# Editing a minibinder against the CRAL-TRIO domain of yeast CSR1

The target, the CRAL-TRIO domain of Saccharomyces cerevisiae phosphatidylinositol transfer protein CSR1: ETGVIKNLELQKATIQGYDNDMRPVILVRPRLHHSSDQTEQELEKFSLLVIEQSKLFFKENYPASTTILFDLNGFSMSNMDYAPVKFLITCFEAHYPESLGHLLIHKAPWIFNPIWNIIKNWLDPVVASKIVFTKNIDELHKFIQPQYIPRYLGGENDNDL

The starting binder, a helical protein of 69 residues: SRRRRLKDRGLELAMDILKRVLDPNRTEADIYRIMANLKELRGLMKDDGDDTDKDFDDLARMIKDEFFN

Here is the predicted structure of the unmutated complex.
């Protein structure tokens, strides 16, 4: 339980705004993640908590699904732990394939996309079809309007991140 | 289950490849581990399509270029 509270306090994954179809957006910042901060079970509980909290923001008459934005800007080797990503993909694949809107992987290092091209056929096609790599703010605007993108990523959202 | 364990192993191999490629202190030993992991991952994917084999060959070439450029 301590690792769950620490992850909440670090704001590694926060619900920030809406995508172009008014799905709530979970902003995940892997640069804030350290494997030493929690057990794997604590990370799973934290991830489920954030996913379940996003449902409170579903808009009537809009898709009942959540978009995840992985902000890999400033990502370093100390943050190289894919447990959160692995858990989220596995969770949506096994339990909630219809609950994922988009999984946006923003500013990923070059090696991510060719590895993705190899493994994507191994995943559930519904989940795999929702994963998109975005390189810049213009590509991100195809999914999220500027008012919902934090200023440090080039948007207009004035919330302090 | 056995299928879940095989998929977990594949993710582990992919993650190890990513870590070694992106490690600024990587060494020549890392390239040997990467190629071994690619071979194991290829075996786990068990795909009849030629596109998978080409994807692995292309990735191996890209990684070698990254290490030796």
């Amino acid at each position: 339980e301590t690792g769950v509270i620490k992850n909440l306090e670090l704001q590694k994954a926060t619900i920030q705004g809406y995508d172009n179809d008014m799905r709530p957006v979970i902003l995940v910042r892997p640069r804030l993640h350290h494997s030493s901060d929690q057990t794997e079970q604590e990370l799973e509980k934290f991830s489920l908590l954030v996913i379940e909290q996003s449902k409170l923001f579903f808009k009537e008459n809009y898709p009942a699904s959540t978009t995840i934005l992985f902000d890999l800007n400033g990502f370093s080797m100390s943050n190289m732990d894919y447990a959160p990503v692995k858990f989220l993909i596995t969770c949506f694949e096994a339990h909630y394939p219809e609950s994922l809107g988009h999984l946006l992987i923003h500013k990923a290092p070059w090696i991510f996309n060719p590895i993705w091209n190899i493994i994507k056929n191994w995943l559930d096609p519904v989940v795999a079809s929702k994963i998109v790599f975005t390189k810049n703010i213009d590509e991100l605007h195809k999914f999220i309007q500027p008012q919902y993108i934090p200023r440090y990523l080039g948007g207009e959202n004035d919330n302090d991140l | 289950s056995r299928r879940r364990r095989l998929k977990d192993r594949g993710l582990e191999l992919a993650m190890d490849i990513l870590k070694r490629v992106l490690d600024p202190n990587r060494t020549e030993a890392d390239i040997y581990r990467i190629m071994a992991n690619l071979k194991e991952l290829r075996g786990l994917m068990k795909d009849d399509g030629d596109d998978t084999d080409k994807d692995f060959d292309d990735l191996a070439r890209m990684i070698k270029d990254e290490f030796f450029n």

The site was largely hydrophobic, with the target's Met77, Met80 and Tyr82 on one side and a helical stretch from Trp110 to Trp122 on the other. Below, residues numbered above 69 belong to the target, and the rest to the binder. All structures and shifts in binding came from computation, not experiment. Each design was compared with the baseline, the best sequence up to that point.

## Design 1: M62I

Met62, on the binder's third helix, rested against the target's Trp110 and Pro114. With M62I, predicted binding was weaker, and the edit was dropped. Ile62 kept Trp110 but lost Pro114, probably because the branched side chain lacked methionine's reach.

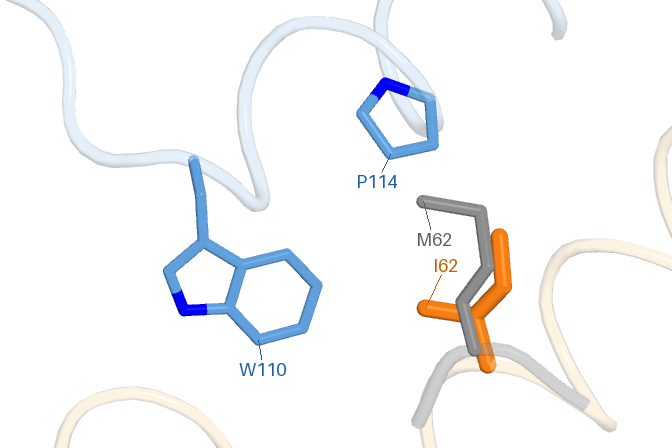
M62I beside Trp110 and Pro114, with the old side chain gray, the new one orange and target residues blue. The close-ups each come from a single predicted structure, whose polar contacts are dashed; the text counts only contacts that most of the models share.

## Design 2: L18I, E66D

Leu18 in helix 1 lay against the target's Ile111, Phe112 and Ile115, while Glu66 in helix 3 touched Trp110. The pair gave a predicted gain and became the baseline. Ile18 kept those neighbors and added Met80, and Asp66 stayed on Trp110. Isoleucine's shape may have suited the hydrophobic patch better, but neither edit was tested alone.

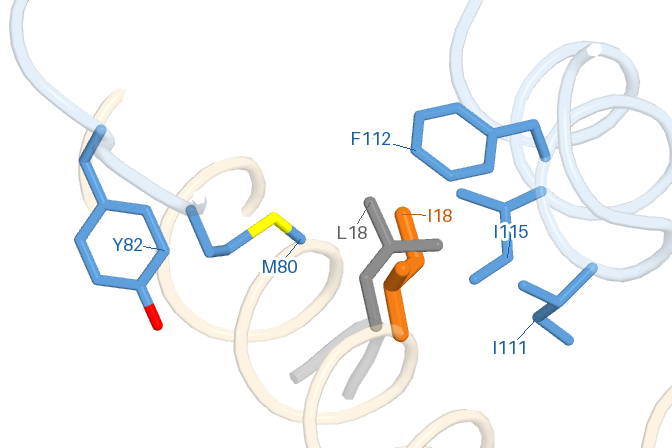
L18I among the target's Met80, Ile111, Phe112 and Ile115.

## Design 3: E12K, K46R, D55L

Glu12 in helix 1 only grazed Tyr82, loop residue Lys46 had no lasting target contact, and Asp55 in helix 3 sat against Ile118. Predicted affinity rose, and all three edits were carried forward.

Lys12 settled onto Tyr82, Leu55 met Asn117, and Arg46 stayed off the target, while the binder's Leu41 gained Ile118. Laying lysine's long chain on an aromatic ring could have helped, as could removing a charge beside Ile118.

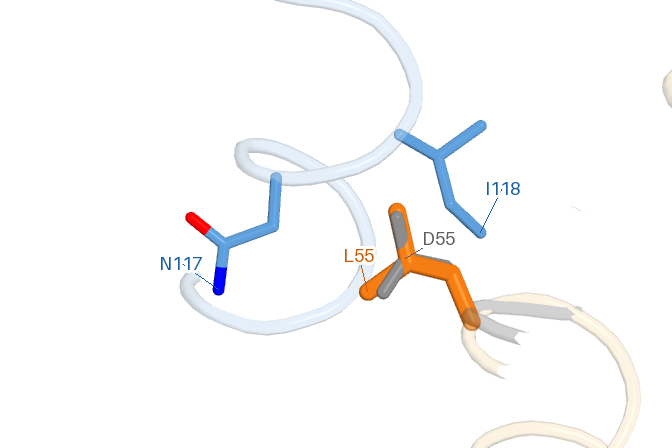
D55L near the target's Asn117 and Ile118.

## Design 4: I31Y

Ile31 in helix 2 made no consistent contact with the target. I31Y left predicted binding about the same, so the baseline stood. Tyr31 did not engage the target either, which likely explains the indifference, although salt bridges to Glu93 and Lys86 disappeared elsewhere.

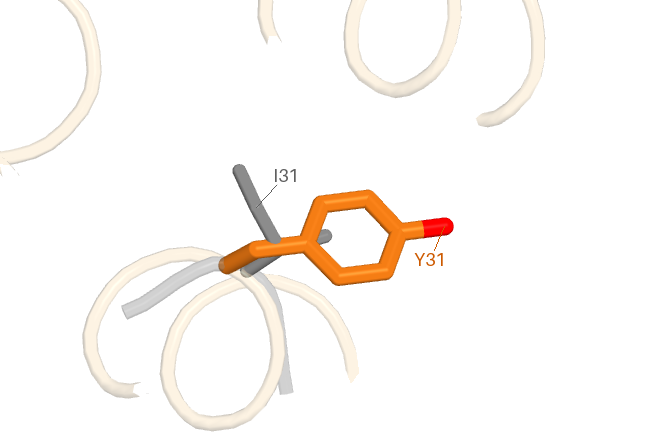
I31Y, with no target residue near enough to draw.

## Design 5: M15W

Met15 in helix 1 touched the target's Met80, Tyr82 and Val85. M15W outperformed the baseline in silico and replaced it. Trp15 held those contacts and extended to Asp81 and Phe112. The broad indole ring probably filled this mostly nonpolar space more completely, outweighing the loss of the salt bridge between binder Asp8 and target Lys86.

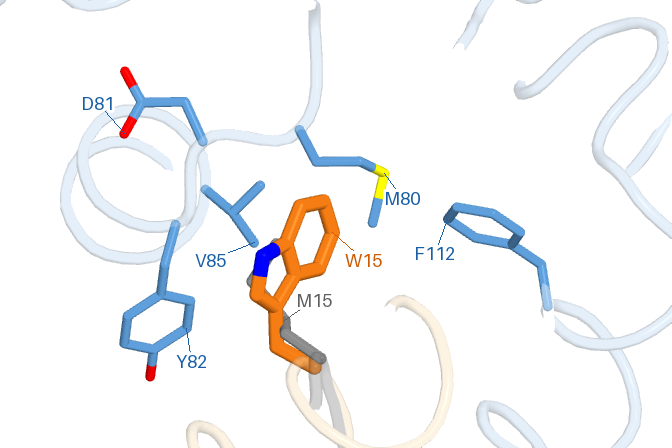
M15W with the target's Met80, Asp81, Tyr82, Val85 and Phe112.

## Design 6: D8V, M45L

Asp8 in helix 1 now just brushed Tyr82, and loop residue Met45 leaned on Ile118 and Trp122. The predicted effect was negative, and neither edit was kept. Both new side chains had the same partners as before, so the local contacts offered no explanation. Farther away, the binder's Leu11 lost Ile119 and its Asp23 lost Met77.

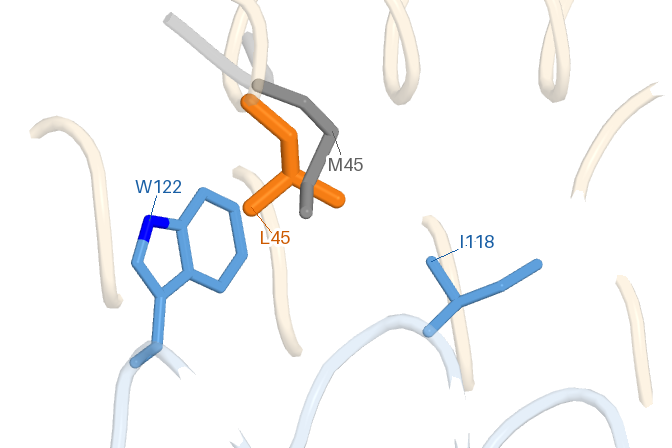
M45L beside the target's Ile118 and Trp122.

## Design 7: W15M, D48L, I63V

Trp15 spanned the patch around Tyr82, loop residue Asp48 had no stable target partner, and Ile63 in helix 3 touched Ile111. Predicted affinity fell, leaving the baseline in place. Leu48 reached Trp122, but Met15 missed Val85 and Phe112, and Val63 only skimmed Trp110 and Ile111. Undoing M15W was a likely cost, and shortening residue 63 may have added to it.

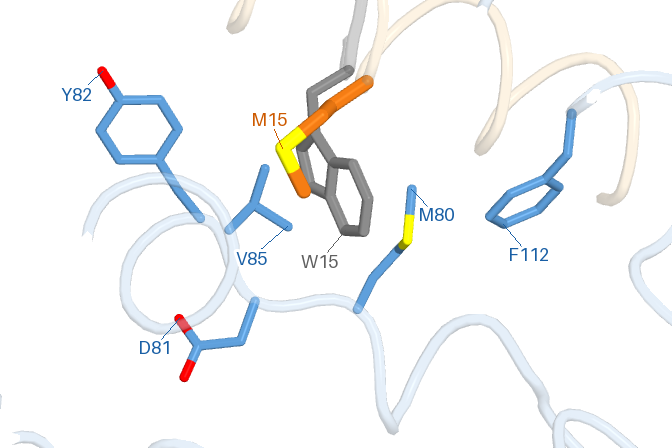
W15M against the target's Met80, Tyr82, Val85 and Phe112.

## Design 8: V21I, I63Y

Val21 in helix 1 contacted Trp110 and Ile111, sharing the latter with Ile63. This design underperformed in silico and was set aside. Ile21 kept both partners, whereas Tyr63 made no dependable target contact and Trp15 lost Phe112. The larger, more polar tyrosine may have fitted poorly beside Ile111.

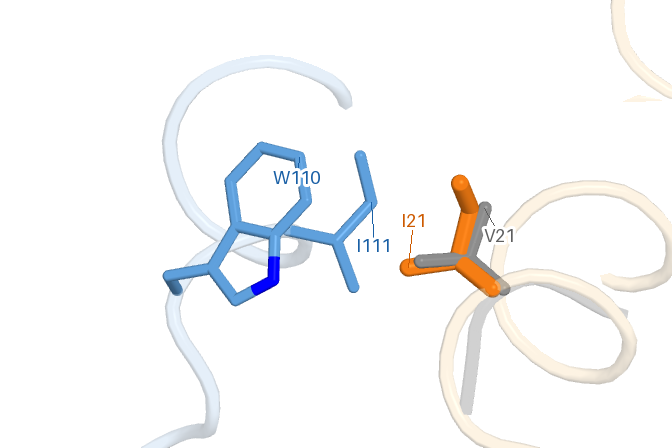
V21I next to the target's Trp110 and Ile111.

## Design 9: A14W, W15R, L22M

Along helix 1, Ala14 scarcely reached Ile115 and Ile119, Trp15 covered the Tyr82 patch, and Leu22 met Pro109 and Ile111. The result was a large predicted loss, and the edits were discarded.

Trp14 pressed against Ile115, Ile118 and Ile119, and Met22 touched Met80 and Pro109, but Arg15 retained only Tyr82. Putting a charge into that hydrophobic patch was plausibly costly, though crowding by Trp14 could also have contributed.

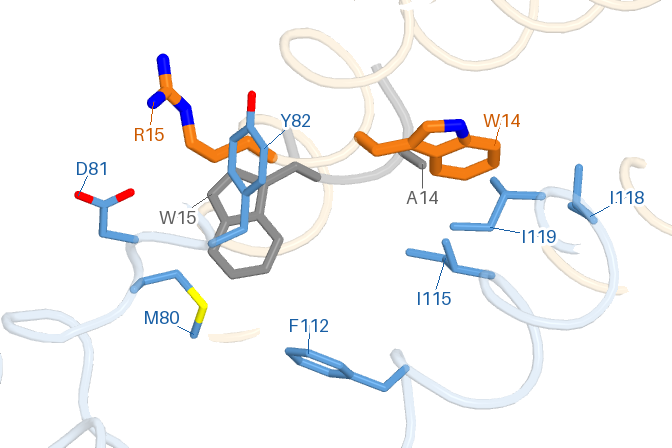
W15R and A14W with target residues including Tyr82, Phe112, Ile115 and Ile119.

## Design 10: K7Y, L11Y, V21F

In helix 1, Lys7 formed a salt bridge with Glu93 and lay on Trp122, Leu11 touched Ile89 and Ile119, and Val21 met Trp110 and Ile111. Predicted binding was far weaker, so the baseline held.

Tyr7 contacted Ile119, Trp122 and Leu123 without the salt bridge. Tyr11 shifted to Tyr82 and Lys86, hydrogen bonding to the Tyr82 backbone, while Phe21 kept valine's partners. Together the rings may have displaced the helix, since Trp15 lost Val85 and Phe112.

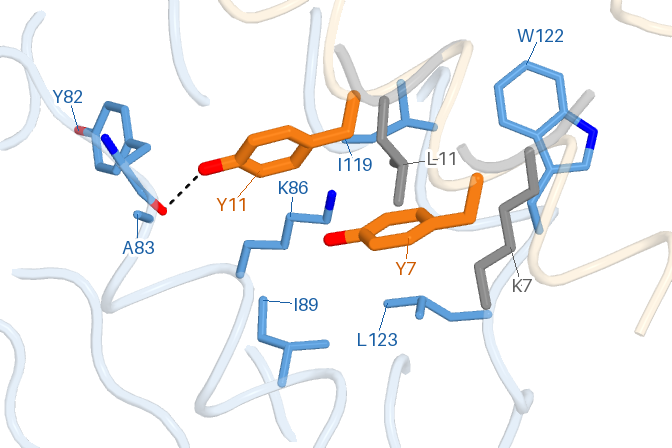
L11Y and K7Y amid the target's Tyr82, Lys86, Ile89, Ile119 and Trp122.

## Design 11: K7N, V21I, D66M

Lys7 engaged Glu93 and Trp122, Val21 sat on Trp110 and Ile111, and Asp66 touched Trp110. The predicted effect was roughly neutral, and nothing was carried forward. Asn7 kept only Trp122, while Ile21 and Met66 preserved the earlier contacts. The salt bridge therefore looked dispensable, unless other changes compensated.

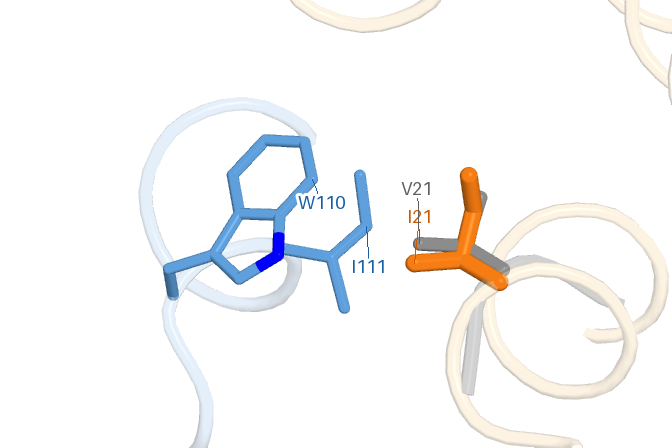
V21I alongside the target's Trp110 and Ile111.

## Design 12: A14I, W15M, I63V

Ala14 lightly touched Ile115 and Ile119, Trp15 occupied the Tyr82 patch, and Ile63 rested on Ile111. The combination brought a predicted loss and was dropped. Ile14 engaged Ile115, Ile119 and Trp122, but Met15 held only Met80 and Tyr82, and Val63 hardly reached the target. Added packing at position 14 apparently could not make up for the smaller side chains.

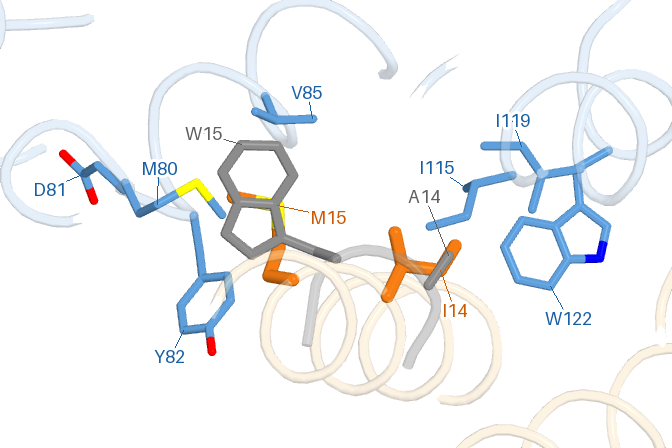
W15M and A14I near the target's Met80, Tyr82, Ile115, Ile119 and Trp122.

## Design 13: L22F

Leu22, at the end of helix 1, contacted Pro109 and Ile111. Predicted affinity was essentially unchanged by L22F, and leucine stayed. Phe22 spread across Phe75, Ser76, Met77, Met80 and Pro109, but it left Ile111, and Trp15 lost Phe112. These gains and losses may have canceled.

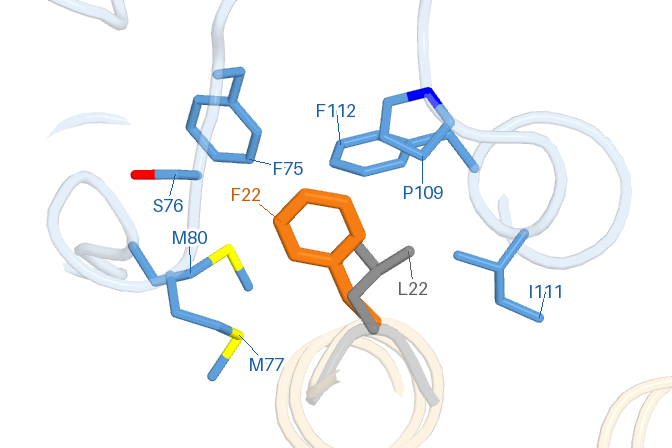
L22F with the target's Phe75, Ser76, Met77, Met80, Pro109 and Ile111.

## Design 14: K12I, W15M, I63V

Lys12 lay on Tyr82, Trp15 covered the surrounding patch, and Ile63 met Ile111. The variant underperformed the baseline in silico and was not kept. Ile12 and Val63 made only glancing contacts, and Met15 was limited to Met80 and Tyr82. Thinner packing at any of these positions could have been responsible.

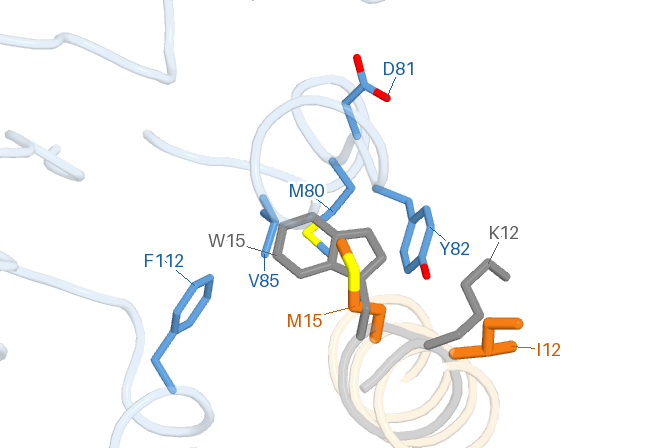
W15M and K12I around the target's Met80, Tyr82, Val85 and Phe112.

## Design 15: G10F, L44W

Gly10 in helix 1 made faint contact with Trp122, against which Leu44 in helix 2 was packed. There was no clear predicted gain or loss, so the baseline remained. Phe10 reached Ile118, Ile119 and Trp122, but Trp44 merely grazed Trp122, and the binder's Leu41 and Met45 lost it. The new packing seemed only to replace the old.

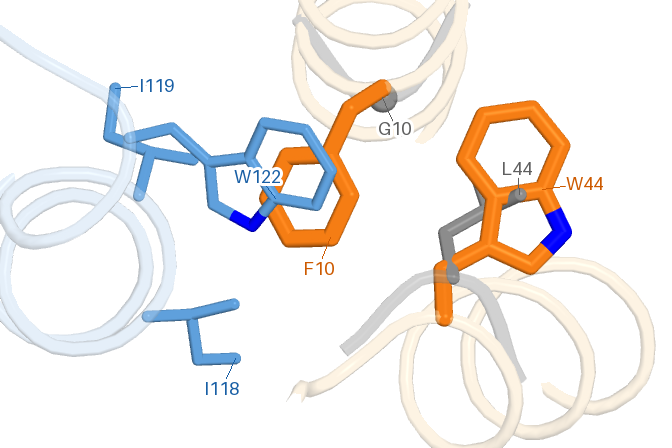
G10F and L44W by the target's Ile118, Ile119 and Trp122.

## Design 16: W15M, F56I, I63V

Trp15 sat in the Tyr82 patch, while Phe56 and Ile63 in helix 3 touched Ile118 and Ile111, respectively. Predicted binding came out weaker, and the edits were set aside. Ile56 kept Ile118, but Met15 gave up Asp81, Val85 and Phe112, and Val63 loosened from Ile111. Removing the indole was again a likely contributor.

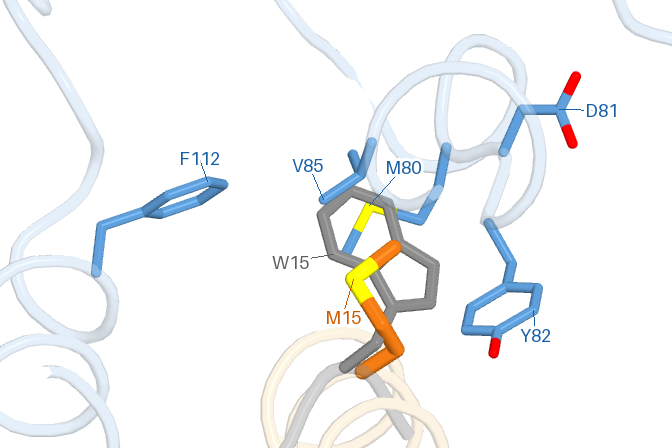
W15M facing the target's Met80, Asp81, Tyr82, Val85 and Phe112.

## Design 17: W15Y, I63F, D66M

Trp15 stretched from Met80, Asp81 and Tyr82 to Val85 and Phe112, with Ile63 on Ile111 and Asp66 on Trp110. Predicted affinity fell, and the baseline was retained.

Tyr15 hydrogen bonded to the Asp81 backbone but missed Val85 and Phe112. Phe63 touched Trp110 and Ile111, and Met66 stayed on Trp110. The hydrogen bond may not have repaid the lost nonpolar coverage, though bulk at position 63 was another possible cause.

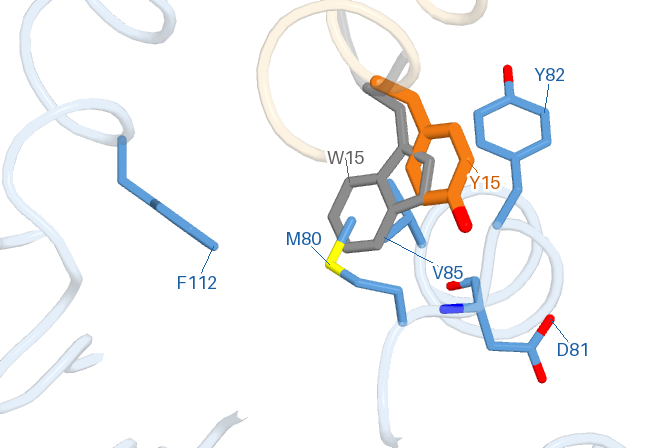
W15Y among the target's Met80, Asp81, Tyr82, Val85 and Phe112.

## Design 18: I18W

Ile18 nestled against Ile111, Phe112 and Ile115. I18W had a negative predicted effect and was dropped. Trp18 added Trp116 and hydrogen bonded to the backbone of Ile111 and Phe112, yet Trp15 lost Phe112 and Asp23 lost Met77. The large ring probably crowded its neighbors in an already well-filled space.

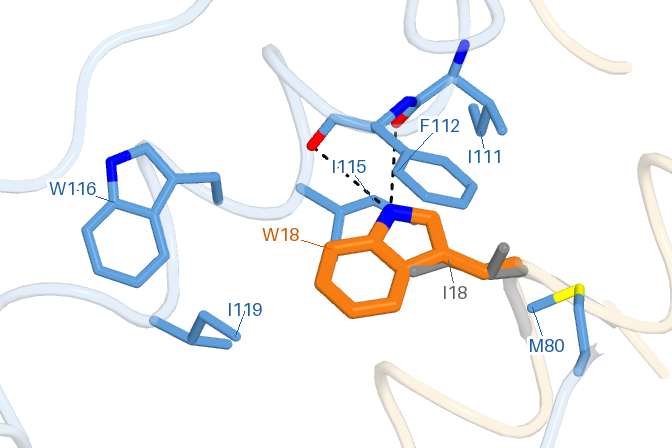
I18W with the target's Ile111, Phe112, Ile115 and Trp116.

## The overall best and what the target wants

Design 5 was the overall best, carrying E12K, M15W, L18I, K46R, D55L and E66D. Its predicted binding was far stronger than the starting binder's, and its interface was modeled with confidence.

Its sequence: SRRRRLKDRGLKLAWDIIKRVLDPNRTEADIYRIMANLKELRGLMRDDGDDTDKLFDDLARMIKDDFFN

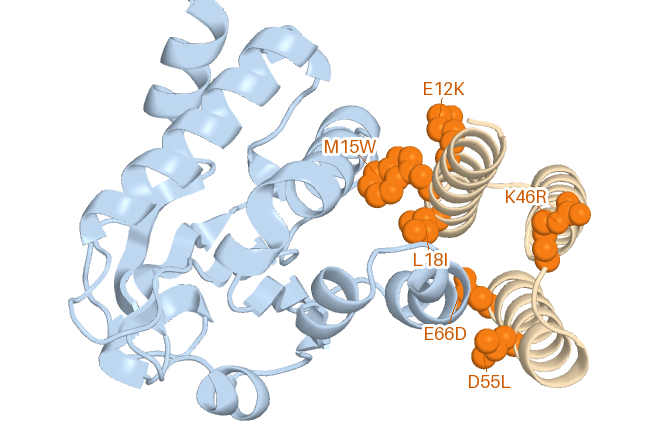
The final complex, with the target pale blue, the binder pale orange and side chains that differ from the start as orange spheres.

The predictions favored a hydrophobic face on binder helix 1, with each side chain sized to its space. The clearest preference was tryptophan at position 15, spanning the target's Met80, Tyr82, Val85 and Phe112. At position 18, isoleucine did better than tryptophan. Leu11, Ile17, Val21 and Leu22 completed this face, with Lys12 lying on the target's Tyr82.

Elsewhere on the binder, nonpolar Leu41, Leu44, Met45 and Phe56 covered the target's Ile118 and Trp122, while Leu59, Met62 and Ile63 lined the stretch from Trp110 to Ile115. The predictions preferred methionine to isoleucine at position 62. They also leaned toward keeping Ile63, although it was only ever changed alongside other residues.

They disfavored designs that replaced Trp15 or put aromatic rings at positions 7, 11 and 21 together. Wider contact from phenylalanine at position 10 or 22 came with no predicted gain, suggesting that added bulk is worth little here when it displaces existing packing.